# Side-chain chemistry at a nanobody interface with polyribonucleotide nucleotidyltransferase

A helical surface that mixes aromatic, aliphatic and charged side chains poses a twofold problem: a binder must shield the nonpolar groups from water without leaving polar ones buried and unpaired. The surface examined here belonged to a bacterial polyribonucleotide nucleotidyltransferase, possibly a single domain of it.

Target sequence: MKPTKEVLSFTVILLAVHGDVNAINEILKHFEHYTIRLSQKTLFDEYGNPYIHVEEETKRMLETKLITAILKFDLS

Starting nanobody sequence: QLQLVESGGGLVQAGGSMRLSCAASGTSTTITTGWHRQAPGKQRELVAKILFDLIKYDDSVKGRFTISRDNTKNTVYLQMNSLKVEDTAVYYCAAIDIWDLDVEYWGQGTQVTVSS

A model of the two together, with the target as the first chain:
């Protein structure tokens, strides 16, 4: 019963900090459940029933913030 | 809301060692965590920071200080060896949490005093 979760490798993190697009995308996928959760909004259908909607613009904004935080690591 | 609690500070003689802890609250998942310090009359300066497995140190502490993380305790440590009087400062931990990427959270600070 091991391993239980995908772990980001040191190489992926190092490449992402230096701007490698594929590595950045792996990190975005790793944290996708957080960005989806944070971009969810309750909407209502034509009958007044609630449903969960992922706001894509919010999701993209959160992804950009995550990328920015990663890229800033070497700048300080 | 992420809360960071520093502990482990105090008085130590030069050449001694001390370990600081930064415990993060609740279900937080920190993306970056760093240790900063501020000596009296000086600007706050970065000491060490960690992003996943990537670590950076200020040149003044390389070889003497070690930052590490225990994800099972949601805690980041700063092991300080070969302490010098000039390491005397208030030490703060700071972190960015995945749940609030716009905000850098700071702890209350812990005093480290190195006497000769």
């Amino acid at each position: 019963m091991k391993p239980t979760k995908e772990v980001l490798s040191f190489t992926v993190i190092l490449l992402a900090v230096h701007g490698d697009v594929n590595a950045i995308n792996e990190i975005l996928k790793h944290f996708e459940h957080y960005t989806i959760r944070l971009s969810q909004k309750t909407l209502f259908d034509e009958y007044g029933n609630p449903y969960i909607h992922v706001e894509e613009e919010t999701k993209r904004m959160l992804e950009t913030k995550l990328i920015t935080a990663i890229l800033k690591f070497d700048l300080s | 809301q992420l809360q960071l609690v520093e502990s482990g500070g105090g008085l130590v003689q030069a050449g001694g060692s001390m370990r600081l802890s930064c415990a993060a609250s609740g279900t937080s998942t920190t993306i970056t965590t760093g240790w900063h310090r501020q000596a009296p009359g000086k600007q706050r300066e970065l000491v060490a920071k960690i992003l996943f497995d990537l670590i950076k140190y200020d040149d003044s502490v390389k070889g003497r200080f070690t930052i590490s993380r225990d994800n099972t305790k949601n805690t980041v440590y700063l092991q300080m060896n070969s302490l010098k009087v000039e390491d005397t400062a208030v030490y703060y931990c700071a972190a960015i949490d995945i749940w609030d990427l716009d905000v850098e959270y700071w702890g209350q600070g812990t005093q480290v005093t190195v006497s000769s």

All structures were predicted and all effects computed at the interface; nothing was measured. Each candidate was made from the current lead, initially the starting nanobody, and compared with it. Numbering is sequential along each chain rather than by an antibody scheme, and substitutions always refer to the nanobody, whose binding loops are CDR1, CDR2 and CDR3.

## The CDR2 and CDR3 contact surfaces

The first candidate combined K49I and L51F in CDR2. K49 had rested against target F73 and hydrogen-bonded to its backbone and to S76, while L51 lay against target I70 and F73. Predicted affinity fell, and no reliable binding pose emerged. Isoleucine cannot make lysine's hydrogen bonds and phenylalanine is bulkier than leucine, so either could have been responsible.

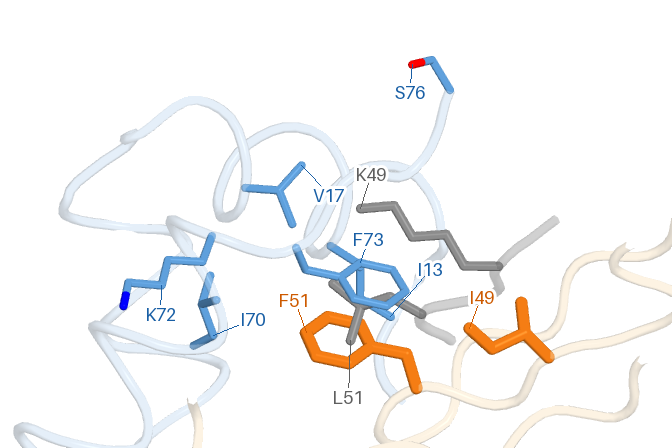
K49I and L51F near target I70, F73 and S76, with old side chains in gray, new ones in orange and target residues in blue. In every panel, a dashed line is a polar contact in that particular model; only those that persist from model to model count as bonds in the text.

In CDR3, I98L and W99D altered a residue that grazed target L38 and one that packed against it. The pair was predicted to be neutral. L98 reached target F31 and Y34, and D99 still met L38, suggesting that this pose did not depend on the indole ring.

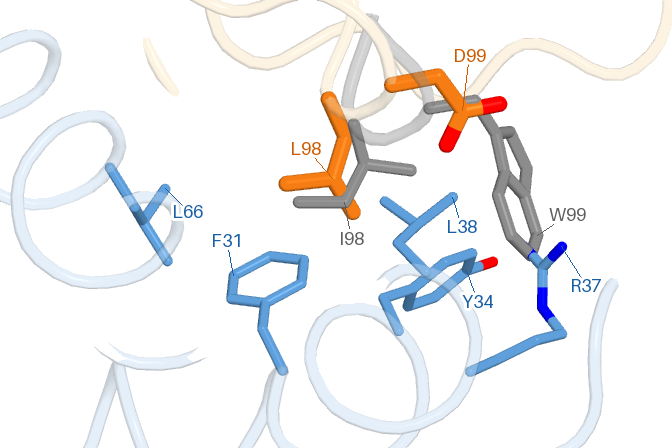
I98L and W99D beside target F31, Y34 and L38.

L51A and K56N shortened both the leucine on target I70 and F73 and a lysine that touched F73 and held target D74 through a salt bridge and a backbone hydrogen bond. This candidate scored below the current lead and could not be placed with confidence. Lost nonpolar bulk, lost charge or both may have been the cause.

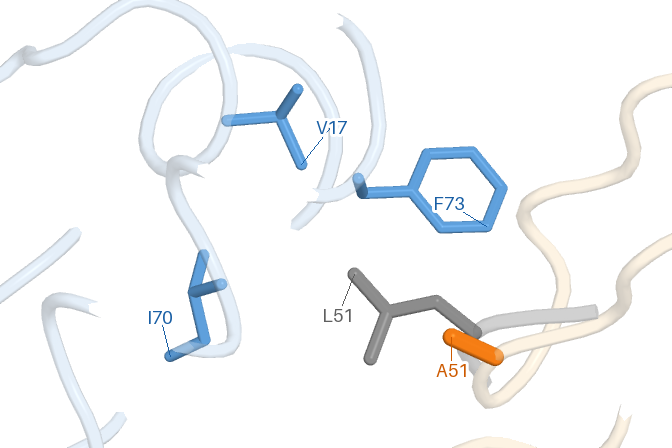
L51A laid onto the earlier design's pose, with target V17, I70 and F73.

D53I and I55T changed residues with only glancing contacts, the former with target F10 and I13, the latter with target F73. Predicted affinity held steady. I53 settled against F10 and I13 while T55 stayed marginal, so the added nonpolar contact brought no evident net gain.

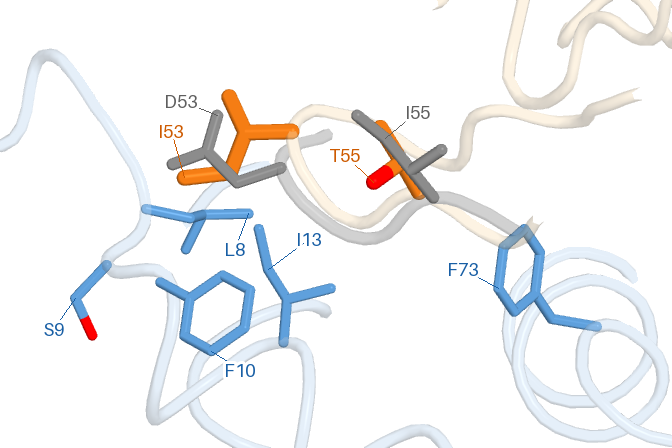
D53I and I55T with target F10, I13 and F73.

The next candidate paired I55V, at the fringe of target F73, with I98Y, at the fringe of target L38. It scored level with the current lead. V55 remained peripheral, whereas Y98 hydrogen-bonded to target T35 and lay against L38, L62 and L66. These contacts did not explain the lack of improvement.

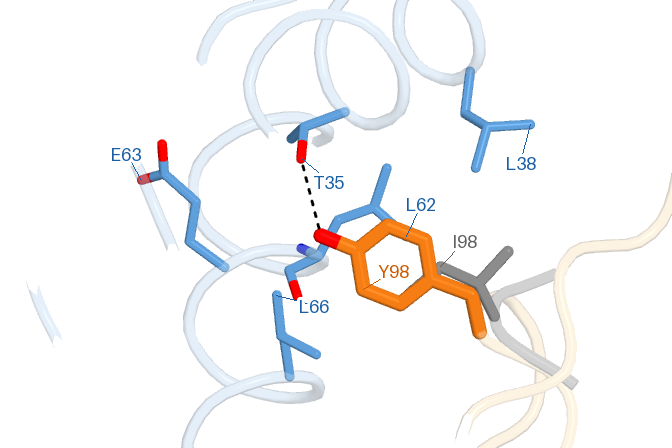
I98Y among target T35, L38, L62 and L66, with the old binder laid onto the new pose.

F52G removed a ring that touched target I13 and F31, and W99F reduced the one on target L38. The predicted effect was negligible. G52 only brushed target L8 and I13, F99 retained L38, and nanobody T32 gained a contact with target F73 that may have offset the loss.

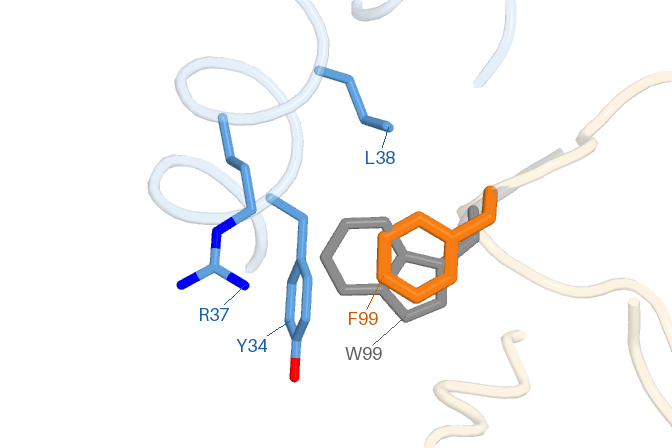
W99F near target Y34, R37 and L38.

K49A and L51V trimmed the lysine bonded to target F73 and S76 and the leucine resting on target I70 and F73. The combination was predicted to be deleterious, and its binding mode was uncertain. The shorter side chains plausibly failed to reach their former partners, although their separate effects were unresolved.

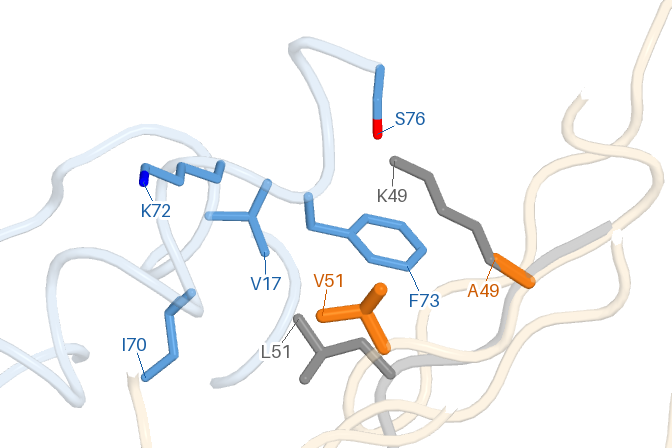
K49A and L51V laid onto the earlier design's pose, near target I70, F73 and S76.

## CDR1 and the end of the target chain

T29L replaced a CDR1 threonine that skimmed target Y34. Predicted affinity was essentially unchanged. Nanobody I31 picked up target A69, but L29 found no stable partner, so its extra nonpolar surface apparently went unused.

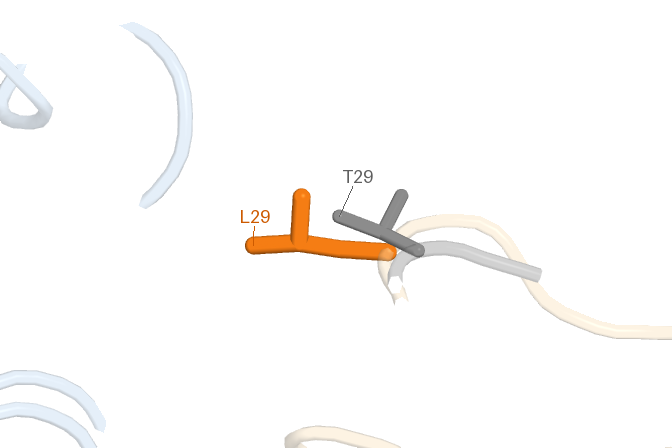
T29L, with the old binder laid onto the new pose and no target residue close enough to draw.

K49W and K56R exchanged the lysines that leaned on target F73 and made polar bonds to F73, D74 and S76. The predicted effect was negative, with no dependable model of the complex. Tryptophan lacks lysine's flexible, charged tip, and arginine keeps the charge in a different geometry; either might have disturbed those bonds.

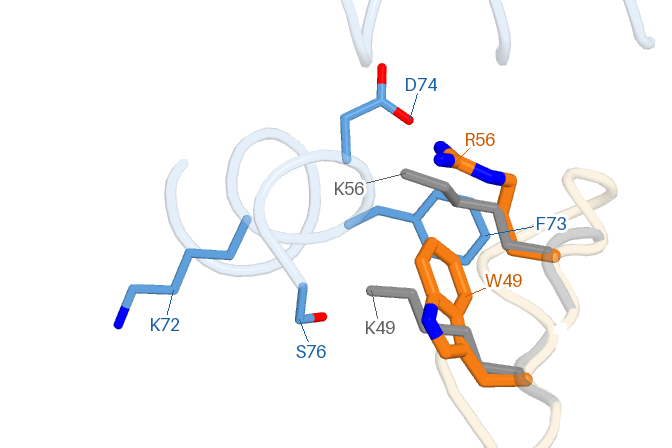
K49W and K56R laid onto the earlier design's pose, with target F73, D74 and S76.

S28D added a charge at a CDR1 position with no consistent partner, while L101Q made polar a CDR3 residue lying on target K65. Predicted affinity rose, and this candidate became the current lead. The pose shifted, bringing Q101 against target K72 and F73, though D28 remained unpaired. Nanobody D53 gained a hydrogen bond to target H30, nanobody K56 gained one to the backbone of target S76, and nanobody L54 traded target I13 for F31. The benefit may have come from this wider rearrangement and could not be assigned to either substitution.

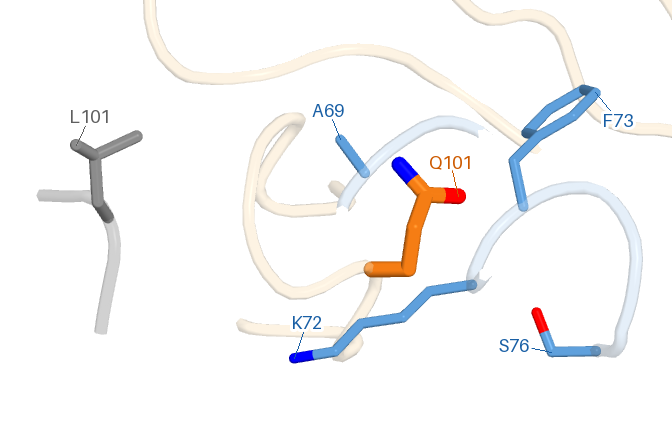
L101Q near target A69, K72 and F73, with the old binder laid onto the new pose.

T30I altered another CDR1 residue lacking a steady contact. It was predicted to be beneficial and was carried forward. I30 itself only grazed target Y34, but the pose moved again: nanobody I31 gained target Y34 and A69, and nanobody T32 gained target F73. Meanwhile, nanobody F52, W99 and Q101 released target L66, L38 and K72, respectively. The isoleucine probably acted indirectly, by changing how the loop sat.

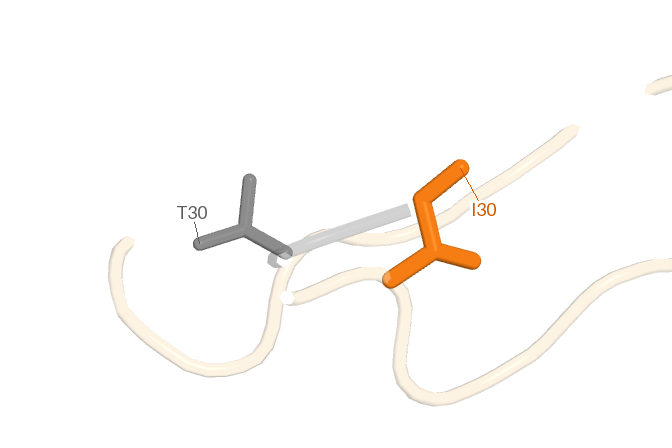
T30I, with no target residue near enough to be shown.

## The helical face around target A69

L51K put a charge in place of the leucine that now nestled against target A69, I70 and F73. Predicted affinity fell sharply, and no convincing pose was found. This single substitution showed that position 51 mattered in itself, most likely because a nonpolar patch cannot repay the cost of stripping water from an ammonium group.

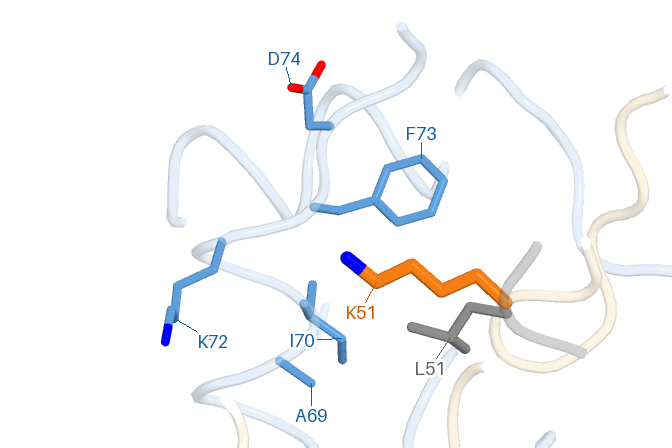
L51K beside target A69, I70 and F73.

L51Y presented an aromatic ring to the same patch, accompanied by I55T at the margin of target F73. The candidate scored far below the current lead, and its orientation could not be established. I55T had appeared in a neutral pair, albeit in an earlier pose, so tyrosine's bulk or hydroxyl was the likelier cause.

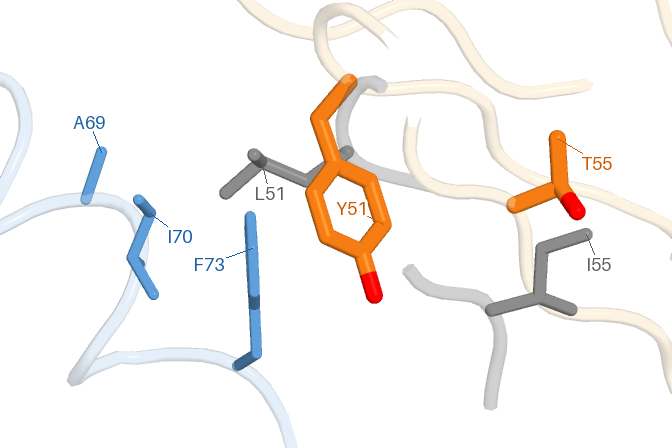
L51Y and I55T with target A69, I70 and F73.

W99F and Q101L came next. W99 now spanned target T58, M61, L62 and K65, while Q101 touched target A69 and hydrogen-bonded to the backbones of K65 and A69. The predicted effect was neutral. F99 kept only M61 and L62, whereas L101 lay along target K65, T68 and A69 and bonded through its own backbone to K72. A loss at one position may have cancelled a gain at the other.

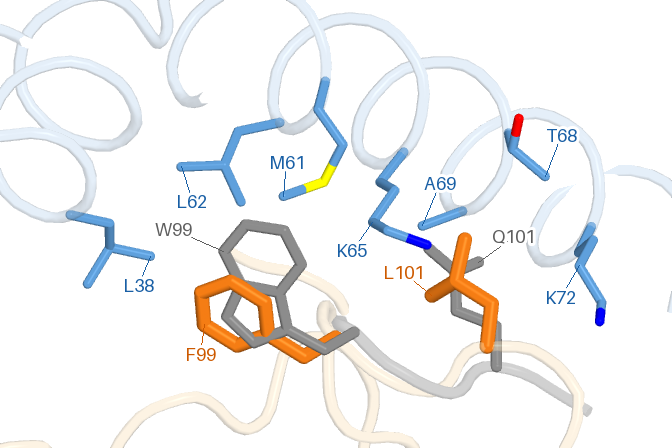
W99F and Q101L along target M61, L62, K65, T68, A69 and K72.

Q101L was then paired with T29S, again removing the glutamine bonded to target K65 and A69 and also taking a methyl from the threonine on target L38. This candidate scored above the current lead and replaced it. L101 made the same contacts as in the preceding candidate. S29 kept L38, and the backbones of nanobody S29 and D28 formed hydrogen bonds to target Y34 and R37, respectively, although nanobody W99 lost target K65. Serine may have let CDR1 approach more closely, or leucine may have helped once the tryptophan was retained.

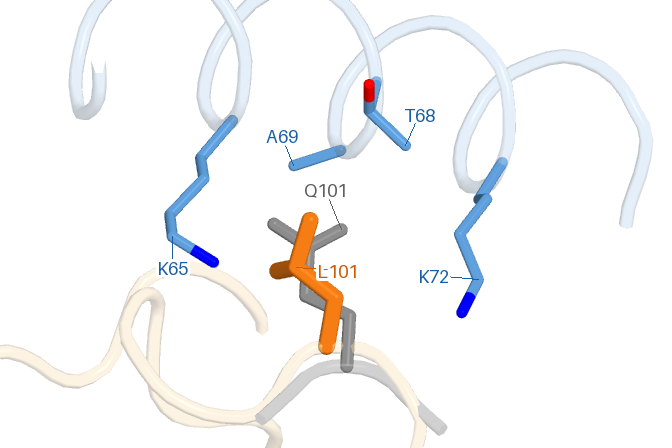
Q101L against target K65, T68, A69 and K72.

## The aromatic patch at target H30, F31 and Y34

I31M placed a longer, unbranched side chain where isoleucine contacted target Y34 and A69. It was predicted to be strongly deleterious. M31 kept both partners and reached target L66, as did nanobody F52. However, nanobody I98 lost L66, nanobody K49 lost its bond to the backbone of target S76, and nanobody L101 lost its bond to target K72. Methionine seemed to gain local contact at the expense of fit in the other loops.

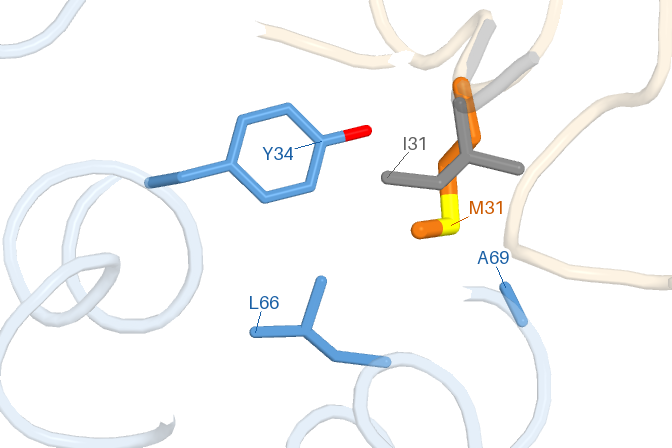
I31M among target Y34, L66 and A69.

F52L and I55V reduced the residue on target F31 and Y34 and the one skirting target F73. The predicted effect was positive, and both entered the current lead. Their own partners were unchanged, but nanobody D53 gained target F31 and nanobody W99 recovered target K65. A smaller residue at 52 perhaps allowed closer seating, though a contribution from valine could not be excluded.

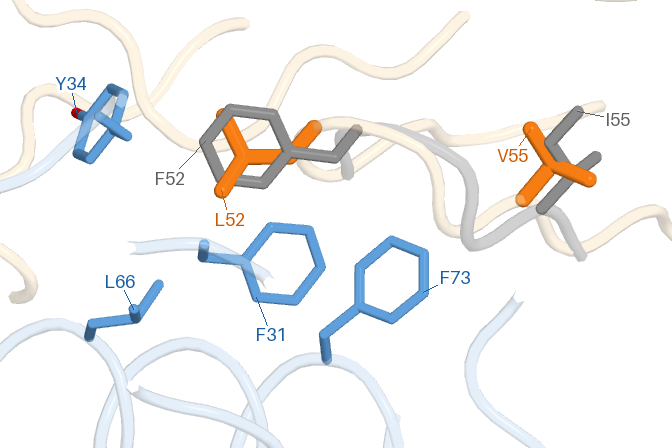
F52L and I55V with target F31, Y34, L66 and F73.

D53Y replaced the aspartate that hydrogen-bonded to target H30 and touched F31. Predicted affinity fell. Y53 preserved both interactions, reached target V7 and L8, and bonded to the L8 backbone, while nanobody K56 added contacts with target F73 and D74. The contacts did not account for the decline.

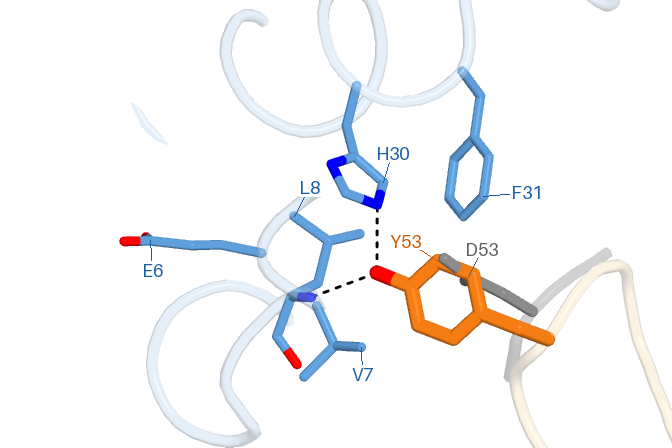
D53Y near target V7, L8, H30 and F31.

## The interface as a whole

The best design overall was the candidate that introduced F52L and I55V, and its predicted affinity was far above that of the start. It carried S28D, T29S, T30I, F52L and I55V, with position 101 returned to leucine, and its interface was modelled with confidence.

Final nanobody sequence: QLQLVESGGGLVQAGGSMRLSCAASGTDSIITTGWHRQAPGKQRELVAKILLDLVKYDDSVKGRFTISRDNTKNTVYLQMNSLKVEDTAVYYCAAIDIWDLDVEYWGQGTQVTVSS

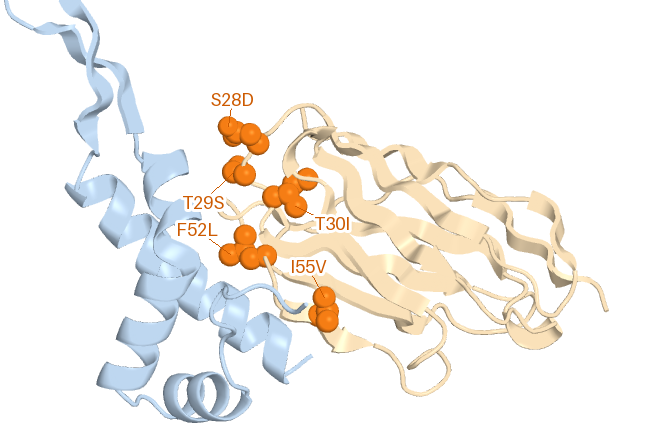
The final complex, with the target in pale blue, the nanobody in pale orange and side chains that differ from the start as orange spheres.

The predictions favored a CDR2 built around target F73. Leucine at nanobody position 51 covered target A69, I70 and F73, supported by nanobody L54, while lysines at 49 and 56 combined packing on F73 with hydrogen bonds to the end of the target chain. Every candidate that altered 49, 51 or 56 scored lower, although only 51 was changed alone. Leucine at 52 and aspartate at 53 suited the patch formed by target H30, F31 and Y34, and position 55 remained peripheral.

In CDR1, the favored design had isoleucines at 30 and 31, serine at 29, and an aspartate at 28 that formed a salt bridge with target R37. In CDR3, the hydrophobic I98, W99 and L101 covered the target helix from T58 to A69, and nanobody D102 paired with target K72. The predictions argued against charge or aromatic bulk at nanobody position 51, methionine at 31 and tyrosine at 53. More generally, they favored side chains that let all three loops sit together over larger ones that merely added local contacts.